# Mutating an antibody Fv against an Idiomarina Mor-domain protein

The starting design was an antibody Fv modelled against a Mor transcription activator domain-containing protein from Idiomarina.

Target: MAIVTNSVWERELIAIVGEAGLLKLEDAWGGTYIHIHVTPQPELVEVIGQGAAQALTDEYGSFDIYIPTKLKRMKRNIAIRRDGKNTGVTLEALAAKYRLSTRRIKDILRETYDYNT

Starting design: VH: QVQLVQSGAEVKKPGSSVKVSCKASGGNFRRGAFSWVRQAPGQGLEWMGGILPILGTTNYAQKFQGRVTITADESTSTAYMELSSLRSEDTAVYYCARDVRPYILDSSYYIIGLDIWGQGTTVTVSS VL: QSALTQPASVSASPGQSITISCTGTSSDVIEYGPVSWYQQHPGKAPKLLIFDASHRASGVSHRFSGSKSGNTASLTISGLQAEDEADYYCSSSQGGLTLVFGTGTKVTVL

Computed backbone of the complex, before any changes:
Amino acid sequence: MAIVTNSVWERELIAIVGEAGLLKLEDAWGGTYIHIHVTPQPELVEVIGQGAAQALTDEYGSFDIYIPTKLKRMKRNIAIRRDGKNTGVTLEALAAKYRLSTRRIKDILRETYDYNT
Amino acid sequence: QVQLVQSGAEVKKPGSSVKVSCKASGGNFRRGAFSWVRQAPGQGLEWMGGILPILGTTNYAQKFQGRVTITADESTSTAYMELSSLRSEDTAVYYCARDVRPYILDSSYYIIGLDIWGQGTTVTVSS
Amino acid sequence: QSALTQPASVSASPGQSITISCTGTSSDVIEYGPVSWYQQHPGKAPKLLIFDASHRASGVSHRFSGSKSGNTASLTISGLQAEDEADYYCSSSQGGLTLVFGTGTKVTVL
């Protein structure tokens, strides 16, 4: 299932490493800068695989790049909405589990995602 | 393994011009943001201007506006800085340097730190 | 002229910690701009230590740290060593392809 993002940087990263690759980058280094060496490094290859690591290295070798968090947040919000459908789950329980305020949880539960589009 | 190699030292007369080259090896030249920084003997660092080769966009420090021209040649991965109407006060070491992050399609590009520096080019202006 | 002001010199003994301040002439030079720090040994090109106020450049010792509060950025060198004797510059981006450097600080290891 493809997730559409309006971030130009996230779309460029997805084009290089795929959605799965970007999620792995976000899990490993989301919200930080990482240094892309001029050759694919073992740590990068372990996270996103040889092909994606080579593609990222070809484009951005020798630079530090920012790893975004938006795709991870979208996936998190889907999980919050799924959990929120369970009987007996409180806003406090969801806030604790996902490390968000109860106000933010309430806002997320009011939003709707359509997986079929 | 990314390197910026500058052209050699120059001795110039007042009123003339100097053009310093800065050849990048390794990395993606067109995505880099390149700056020229000079340092007079015993003095601090002074930013002169910069270029984004991917856009062809330049900007110059006010002090040098009208005297400095910065260009880039993607086919040779080389940036250039030309300073005209030289004076003795222009005697300095001239550095090229590249920003730590690449240009990413974004209307609000900011230099955040110059991490790759050339070796410097000494320009001496004497009468 | 939006200079960034640094102390002219700082000295300390090996093993001590020092902090170098960098203050803008107006609040929007440091407060709202990315700050970087450079080390320069005599006769050599500057070396990036810190970018974006607090991010350590690749390969830079954890003894170097940066912070920013209001219109002041700070570089801290802990566990001072003889090789840290150098000139240090802060810099702030003024948006786009624009940069200004601080006045520089000479660090002496006693």

H: and L: mark the binder's heavy and light chains, and unprefixed residues belong to the target. Numbering is sequential along each chain. All structures and binding outcomes here were computed, and none was measured.

CDR-H3 lay along the target's S62–I65 strand. H:R98 hydrogen-bonded to S62, H:V100 paired backbones with D64, H:P102 rested on Y60, F63 and I65, and H:I104 reached W9. CDR-H1 faced the acidic E12 and E59, while the light chain covered Y33 and H35. This design was the first lead, and each mutant was built on and compared with the current lead.

## 1. H:R31S, H:P102G, H:D115N

H:R31 formed salt bridges with E12 and E59, packed against E59, Y60 and F63, and hydrogen-bonded to Y60. H:P102 sat on Y60, F63 and I65, and H:D115 grazed S62.

The mutations probably left the binder holding the target far less tightly. No reliable pose emerged. Shrinking two residues that covered Y60 and F63 may have removed too much packing.

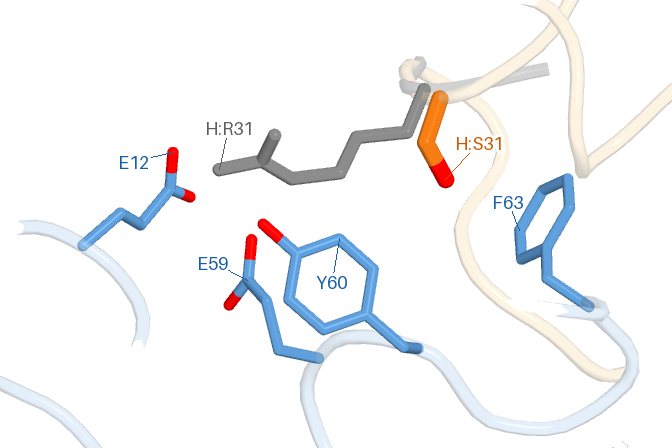
H:R31S overlaid on the lead's pose near E12, E59, Y60 and F63, with the old side chain gray, the new one orange and target residues blue. These views use one predicted model apiece and draw its polar contacts as dashes; some don't hold up in repeat predictions, and the text doesn't count them.

## 2. H:D99V, H:I104F, L:H55Q

H:D99 brushed F63, H:I104 packed against W9, and L:H55 lay on Y33.

The short version: likely much worse binding. The complex could not be modelled with confidence. Glutamine offers Y33 no ring to pack against, though either heavy-chain mutation could also have been responsible.

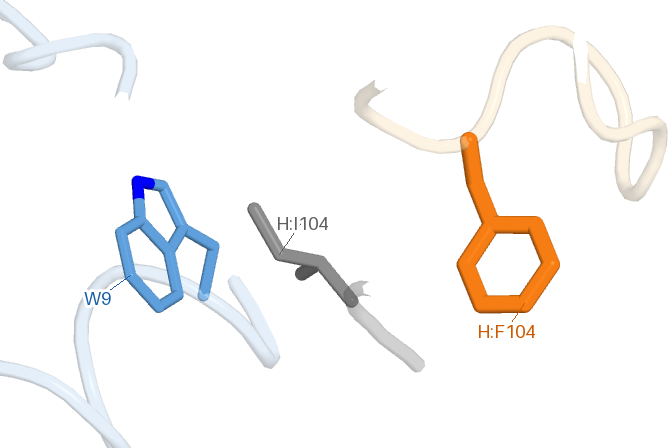
H:I104F overlaid on the lead's pose beside W9.

## 3. H:R31G, H:I104F, H:L105K

H:R31 bridged E12 and E59 and covered Y60 and F63. H:I104 touched W9, and H:L105 just reached V8.

Swapped into the current lead, these mutations impaired predicted binding. H:G31 kept only faint contacts, H:F104 packed against V8 and W9, and H:K105 had no steady partner. The pose shifted, and H:R98 lost S62 and F63. New contacts, including an H:R30 salt bridge to E12, apparently did not compensate.

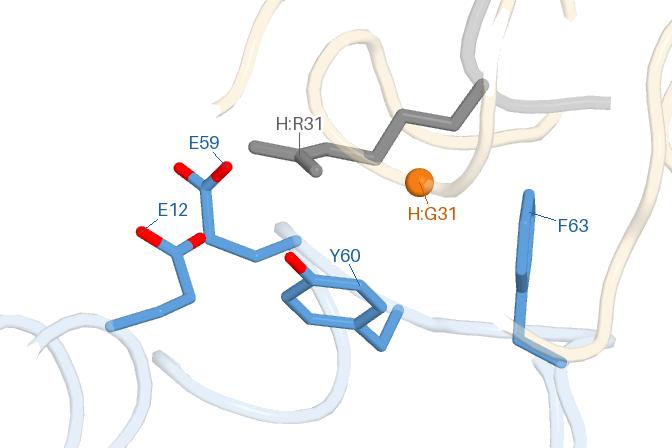
H:R31G with E12, E59, Y60 and F63.

## 4. H:R98K, H:D99H, H:R101N, L:F51L

H:R98 hydrogen-bonded to the backbone and side chain of S62 and packed against F63. H:D99 skimmed F63, H:R101 skimmed Y33, F63 and D64, and L:F51 rested on Y33 and D64.

In this mutant, predicted recognition of the target was far poorer, with no dependable pose. Lysine keeps arginine's charge but lacks its branched hydrogen-bonding head, one possible cause among several.

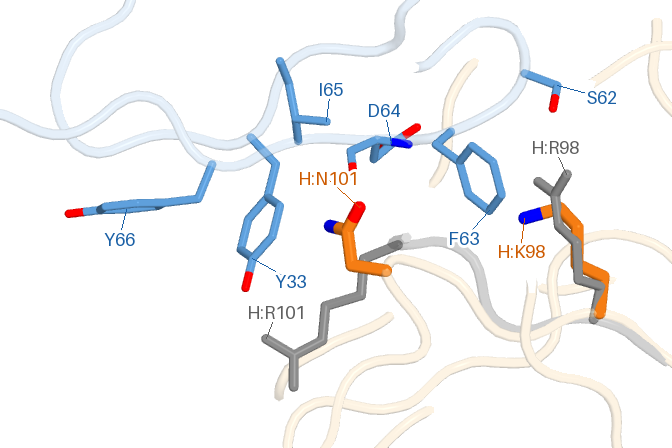
H:R101N and H:R98K overlaid on the lead's pose near Y33, S62, F63 and D64.

## 5. H:R101I, H:P102T, H:L105G, L:S58Y

H:R101 lightly touched Y33, F63 and D64, and H:P102 covered Y60, F63 and I65. H:L105 grazed V8, and L:S58 packed against H35.

In summary, the prediction was a roughly neutral change, and the lead stayed. H:I101 packed against Y33 and D64, L:Y58 added H37, and L:D52 hydrogen-bonded to Y33. H:T102 kept Y60 and F63 but lost I65, and H:I112 lost Y33. Gains and losses may have cancelled.

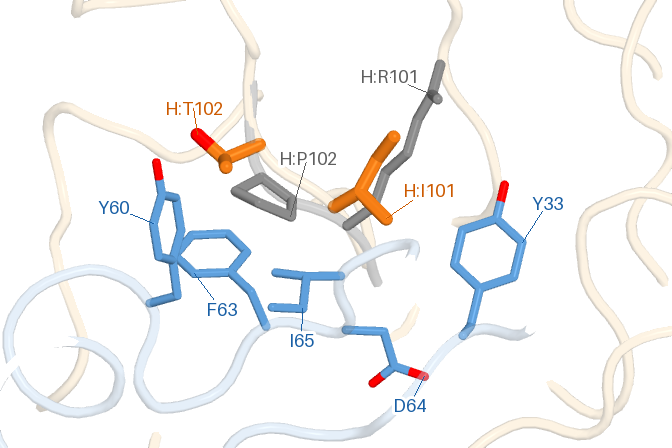
H:P102T and H:R101I with Y33, Y60, F63, D64 and I65.

## 6. H:R31H, L:H55F

H:R31 held its salt bridges to E12 and E59 alongside its contacts with Y60 and F63. L:H55 packed against Y33.

Introducing the pair raised predicted binding, and this mutant became the current lead. H:H31 gave up both salt bridges but hydrogen-bonded to E59 and still packed against E59, Y60 and F63. L:F55 covered T32 as well as Y33. Rings plausibly suited both aromatic patches, although the two contributions were not separated.

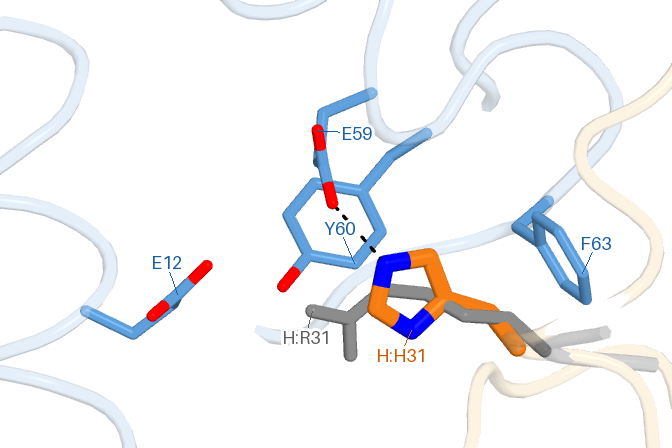
H:R31H with E12, E59, Y60 and F63.

## 7. H:D99T, H:I104M, H:Y109T, L:P34A

H:D99 brushed F63, and H:I104 now packed against both W9 and Y60. H:Y109 and L:P34 had no steady target contact.

This set probably left the binder gripping the target far less tightly. The pose moved and H:M104 lost its partners. H:V100 no longer paired with D64, and H:P102 left Y60 and F63. H:R101 picked up W9 and E12, which seemingly could not replace the original seating of CDR-H3.

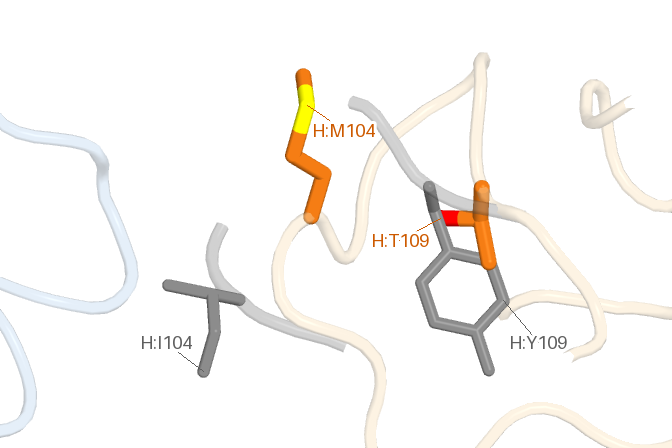
H:I104M and H:Y109T with the old binder overlaid on the new pose and no target residue close enough to draw.

## 8. H:D99E, H:I104R, H:Y109D, H:Y110F

H:D99 grazed F63, and H:I104 lay against W9 and Y60. Neither tyrosine made lasting contact with the target.

In short, much worse binding was likely, and no credible pose was found. The mutations may have disturbed the shape of CDR-H3 or the fit at W9, where a compact hydrophobic side chain became long and charged.

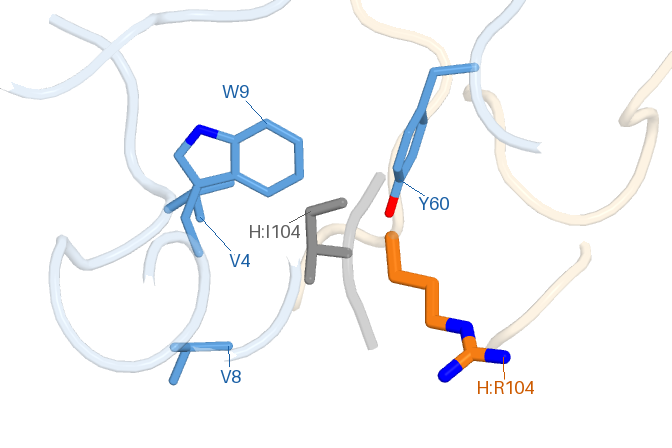
H:I104R overlaid on the lead's pose near V4, V8, W9 and Y60.

## 9. H:H31R, L:G33S, L:F55H

H:H31 hydrogen-bonded to E59 and packed against E59, Y60 and F63. L:F55 covered T32 and Y33, while L:G33 had no steady partner.

Placed in the current lead, these mutations weakened predicted binding. Two were reversions: H:R31 regained its salt bridges, and L:H55 lost T32. L:S33 stayed clear of the target. The result agreed with mutant 6 and suggested that the salt bridges were worth less than the histidine and phenylalanine together.

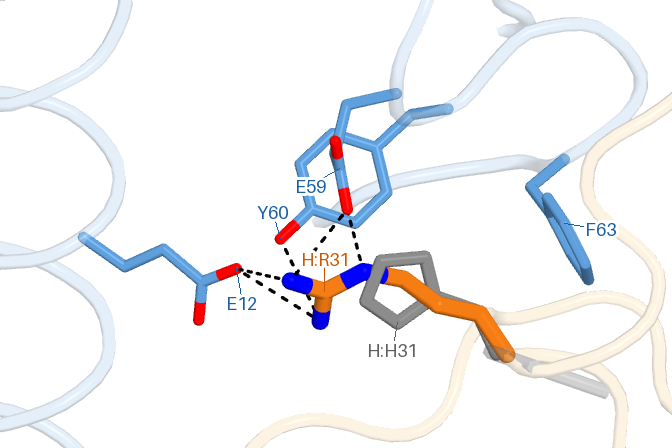
H:H31R with E12, E59, Y60 and F63.

## 10. H:R98E, H:D99R, H:S108T, L:D52R

H:R98 hydrogen-bonded to S62 and packed against S62 and F63. H:D99 brushed F63, L:D52 brushed M1, A2 and Y33, and H:S108 made no steady contact.

Modelled recognition of the target was far poorer in this mutant, whose placement was uncertain. Three charges were reversed at once. Glutamate cannot donate a hydrogen bond to the S62 backbone, which may have contributed.

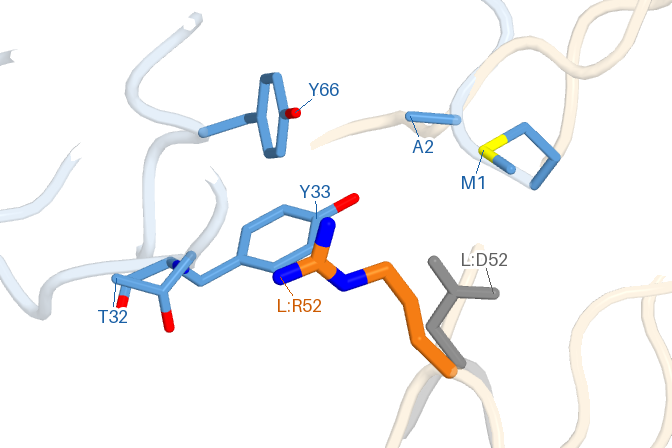
L:D52R overlaid on the lead's pose near M1, A2, T32, Y33 and Y66.

## 11. H:S108I, L:D52S, L:S58K

H:S108 had no steady partner, L:D52 lightly touched M1, A2 and Y33, and L:S58 packed against H35.

The predicted outcome was a large setback. L:S52 lost its faint contacts, L:K58 still met H35, and H:I108 stayed off the target. These small contact changes did not explain so large a drop.

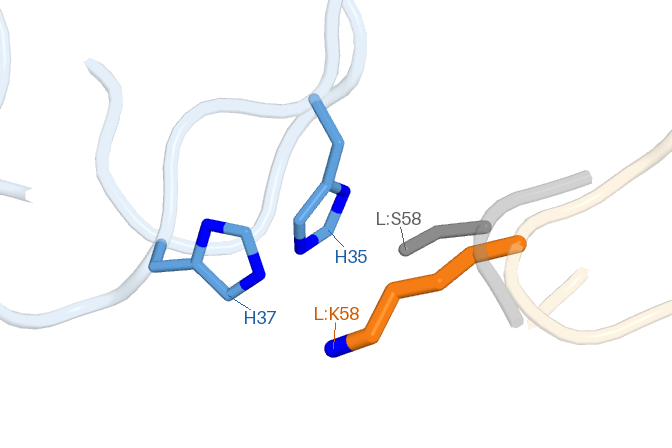
L:S58K with H35 and H37.

## 12. H:G32D, H:P102D, H:S107R

H:G32 skimmed F63, H:P102 sat on Y60, F63 and I65, and H:S107 made no lasting contact.

Introducing these mutations sharply lowered predicted binding and left no trustworthy pose. Both aspartates would bring charge up to the hydrophobic patch around F63, where shedding their water is probably costly.

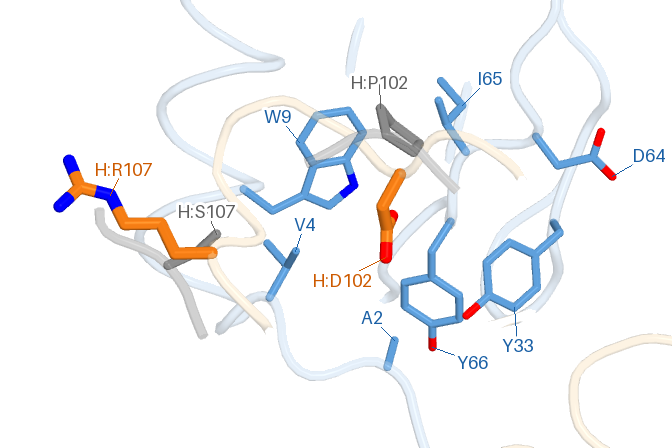
H:P102D and H:S107R overlaid on the lead's pose near W9, Y33, D64, I65 and Y66.

## 13. H:R101V, H:L105I, H:I112H

H:R101 made glancing contacts with A2, I3, Y33, F63 and D64. H:L105 grazed V8, and H:I112 packed against Y33.

These mutations probably left the binder holding the target more tightly, and the mutant became the current lead. H:V101 packed against Y33 as H:H112 eased away from it. H:I105 still grazed V8, which H:S107 now packed against. As with isoleucine in mutant 5, a compact branched residue at H:101 seemed to fit Y33, though its effect was not isolated.

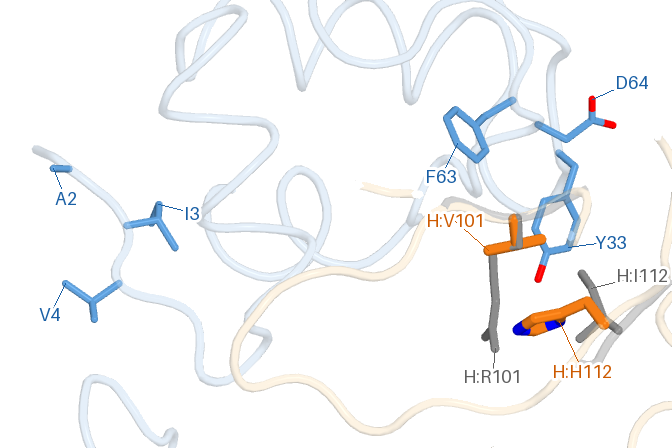
H:R101V and H:I112H with A2, I3, Y33, F63 and D64.

## 14. H:N28Y, H:V101F, H:P102A, L:F51K

H:N28 hydrogen-bonded to the E59 backbone, and H:V101 touched Y33. H:P102 covered Y60, F63 and I65, and L:F51 lay on Y33 and D64.

The short version: likely far worse binding. No convincing pose formed. Four contacting residues changed, and either crowding at Y33 or thinner packing on F63 could have mattered.

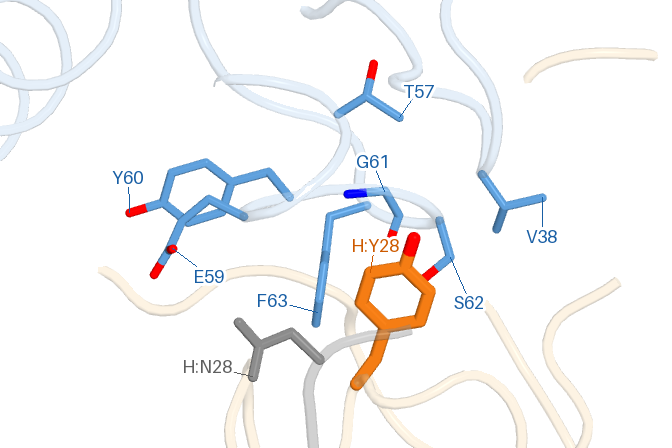
H:N28Y overlaid on the lead's pose near E59, Y60, G61 and S62.

## 15. H:F34L, H:I54K

Neither H:F34 nor H:I54 touched the target steadily.

Swapped into the current lead, the pair left predicted binding about the same and was not kept. Both new residues stayed off the target, which probably explained the tolerance. Elsewhere, H:R98 added packing against S62, and H:I104 replaced H:S107 at V8.

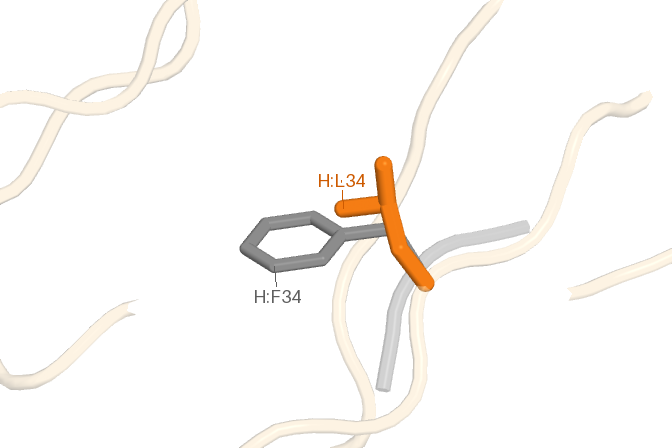
H:F34L with no target residue close enough to draw.

## 16. H:R98L, L:F55S

H:R98 made its two hydrogen bonds to S62 and packed against F63. L:F55 rested on Y33.

In this mutant, predicted recognition was far poorer, and the pose was unreliable. Leucine's side chain cannot hydrogen-bond, and serine offers Y33 little surface, so two separate footholds were probably lost.

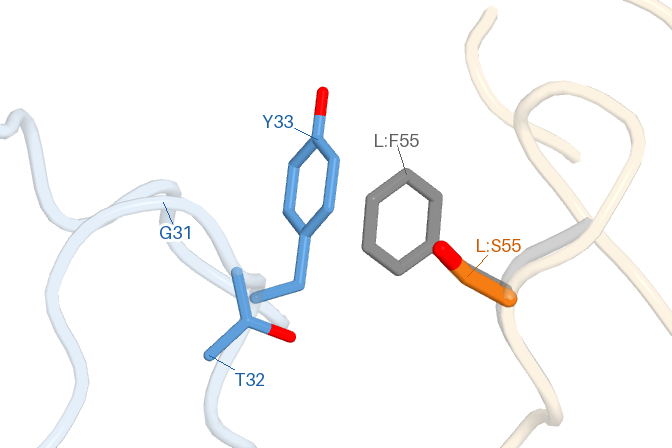
L:F55S overlaid on the lead's pose near G31, T32 and Y33.

## 17. H:G32A, H:F34L, H:I54K, L:Q94R

H:G32 brushed F63, and the other three residues had no steady target contact.

In summary, the prediction was an improvement, and the mutant became the current lead. Contacts at the mutated positions were unchanged. However, H:N28 gained a hydrogen bond to the D58 backbone, H:V101 reached D64, and H:I105 packed against W9, while H:I104 left Y60 and H:S107 left V8. Since H:F34L and H:I54K were neutral together in mutant 15, the gain probably depended on H:G32A, L:Q94R or both, perhaps through loop shape.

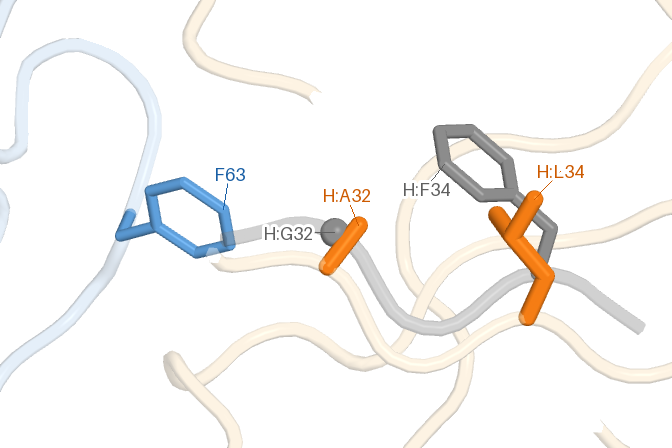
H:G32A and H:F34L with F63.

## What the target wants from a binder

Mutant 17 was the best design, with a confidently modelled interface and far better predicted binding than the start. It combined the mutations of mutants 6, 13 and 17.

Final design: VH: QVQLVQSGAEVKKPGSSVKVSCKASGGNFRHAALSWVRQAPGQGLEWMGGILPKLGTTNYAQKFQGRVTITADESTSTAYMELSSLRSEDTAVYYCARDVVPYIIDSSYYIHGLDIWGQGTTVTVSS VL: QSALTQPASVSASPGQSITISCTGTSSDVIEYGPVSWYQQHPGKAPKLLIFDASFRASGVSHRFSGSKSGNTASLTISGLQAEDEADYYCSSSRGGLTLVFGTGTKVTVL

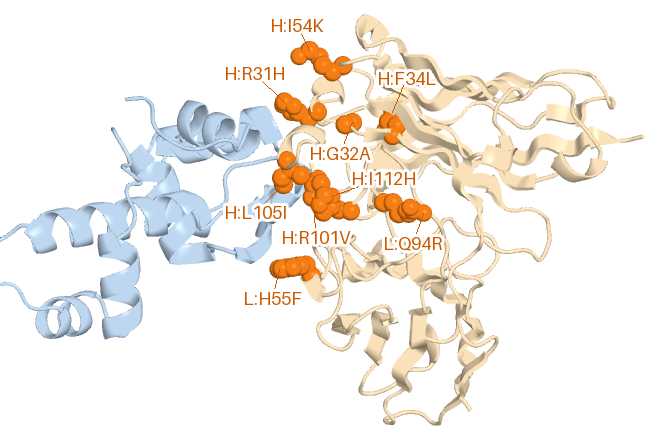
The whole final complex, with the target pale blue, the binder pale orange and side chains that differ from the start as orange spheres.

The predictions favored keeping CDR-H3 seated on the S62–I65 strand, with arginine at H:98 hydrogen-bonding to S62 and the H:V100 backbone paired with D64. Around that, they favored compact hydrophobic side chains: H:V101 on Y33, H:P102 on Y60, F63 and I65, and isoleucines at H:104 and H:105 by W9. Threonine at H:102 was tolerated in one combination.

On the flanks, they favored histidine at H:31, hydrogen-bonding to E59 and covering Y60 and F63, together with phenylalanine at L:55 over T32 and Y33. L:F51 and L:D52 completed the contacts around Y33.

Every mutant that replaced H:R98, H:D99, H:I104, L:F51 or L:D52 had worse predicted binding, even though H:D99 hardly touched the target. These mutations always came in groups, so individual blame remained uncertain. The predictions also argued against very small residues at H:31 or H:102, small polar ones at L:55, and new charges against the hydrophobic surface of W9, Y60 and F63.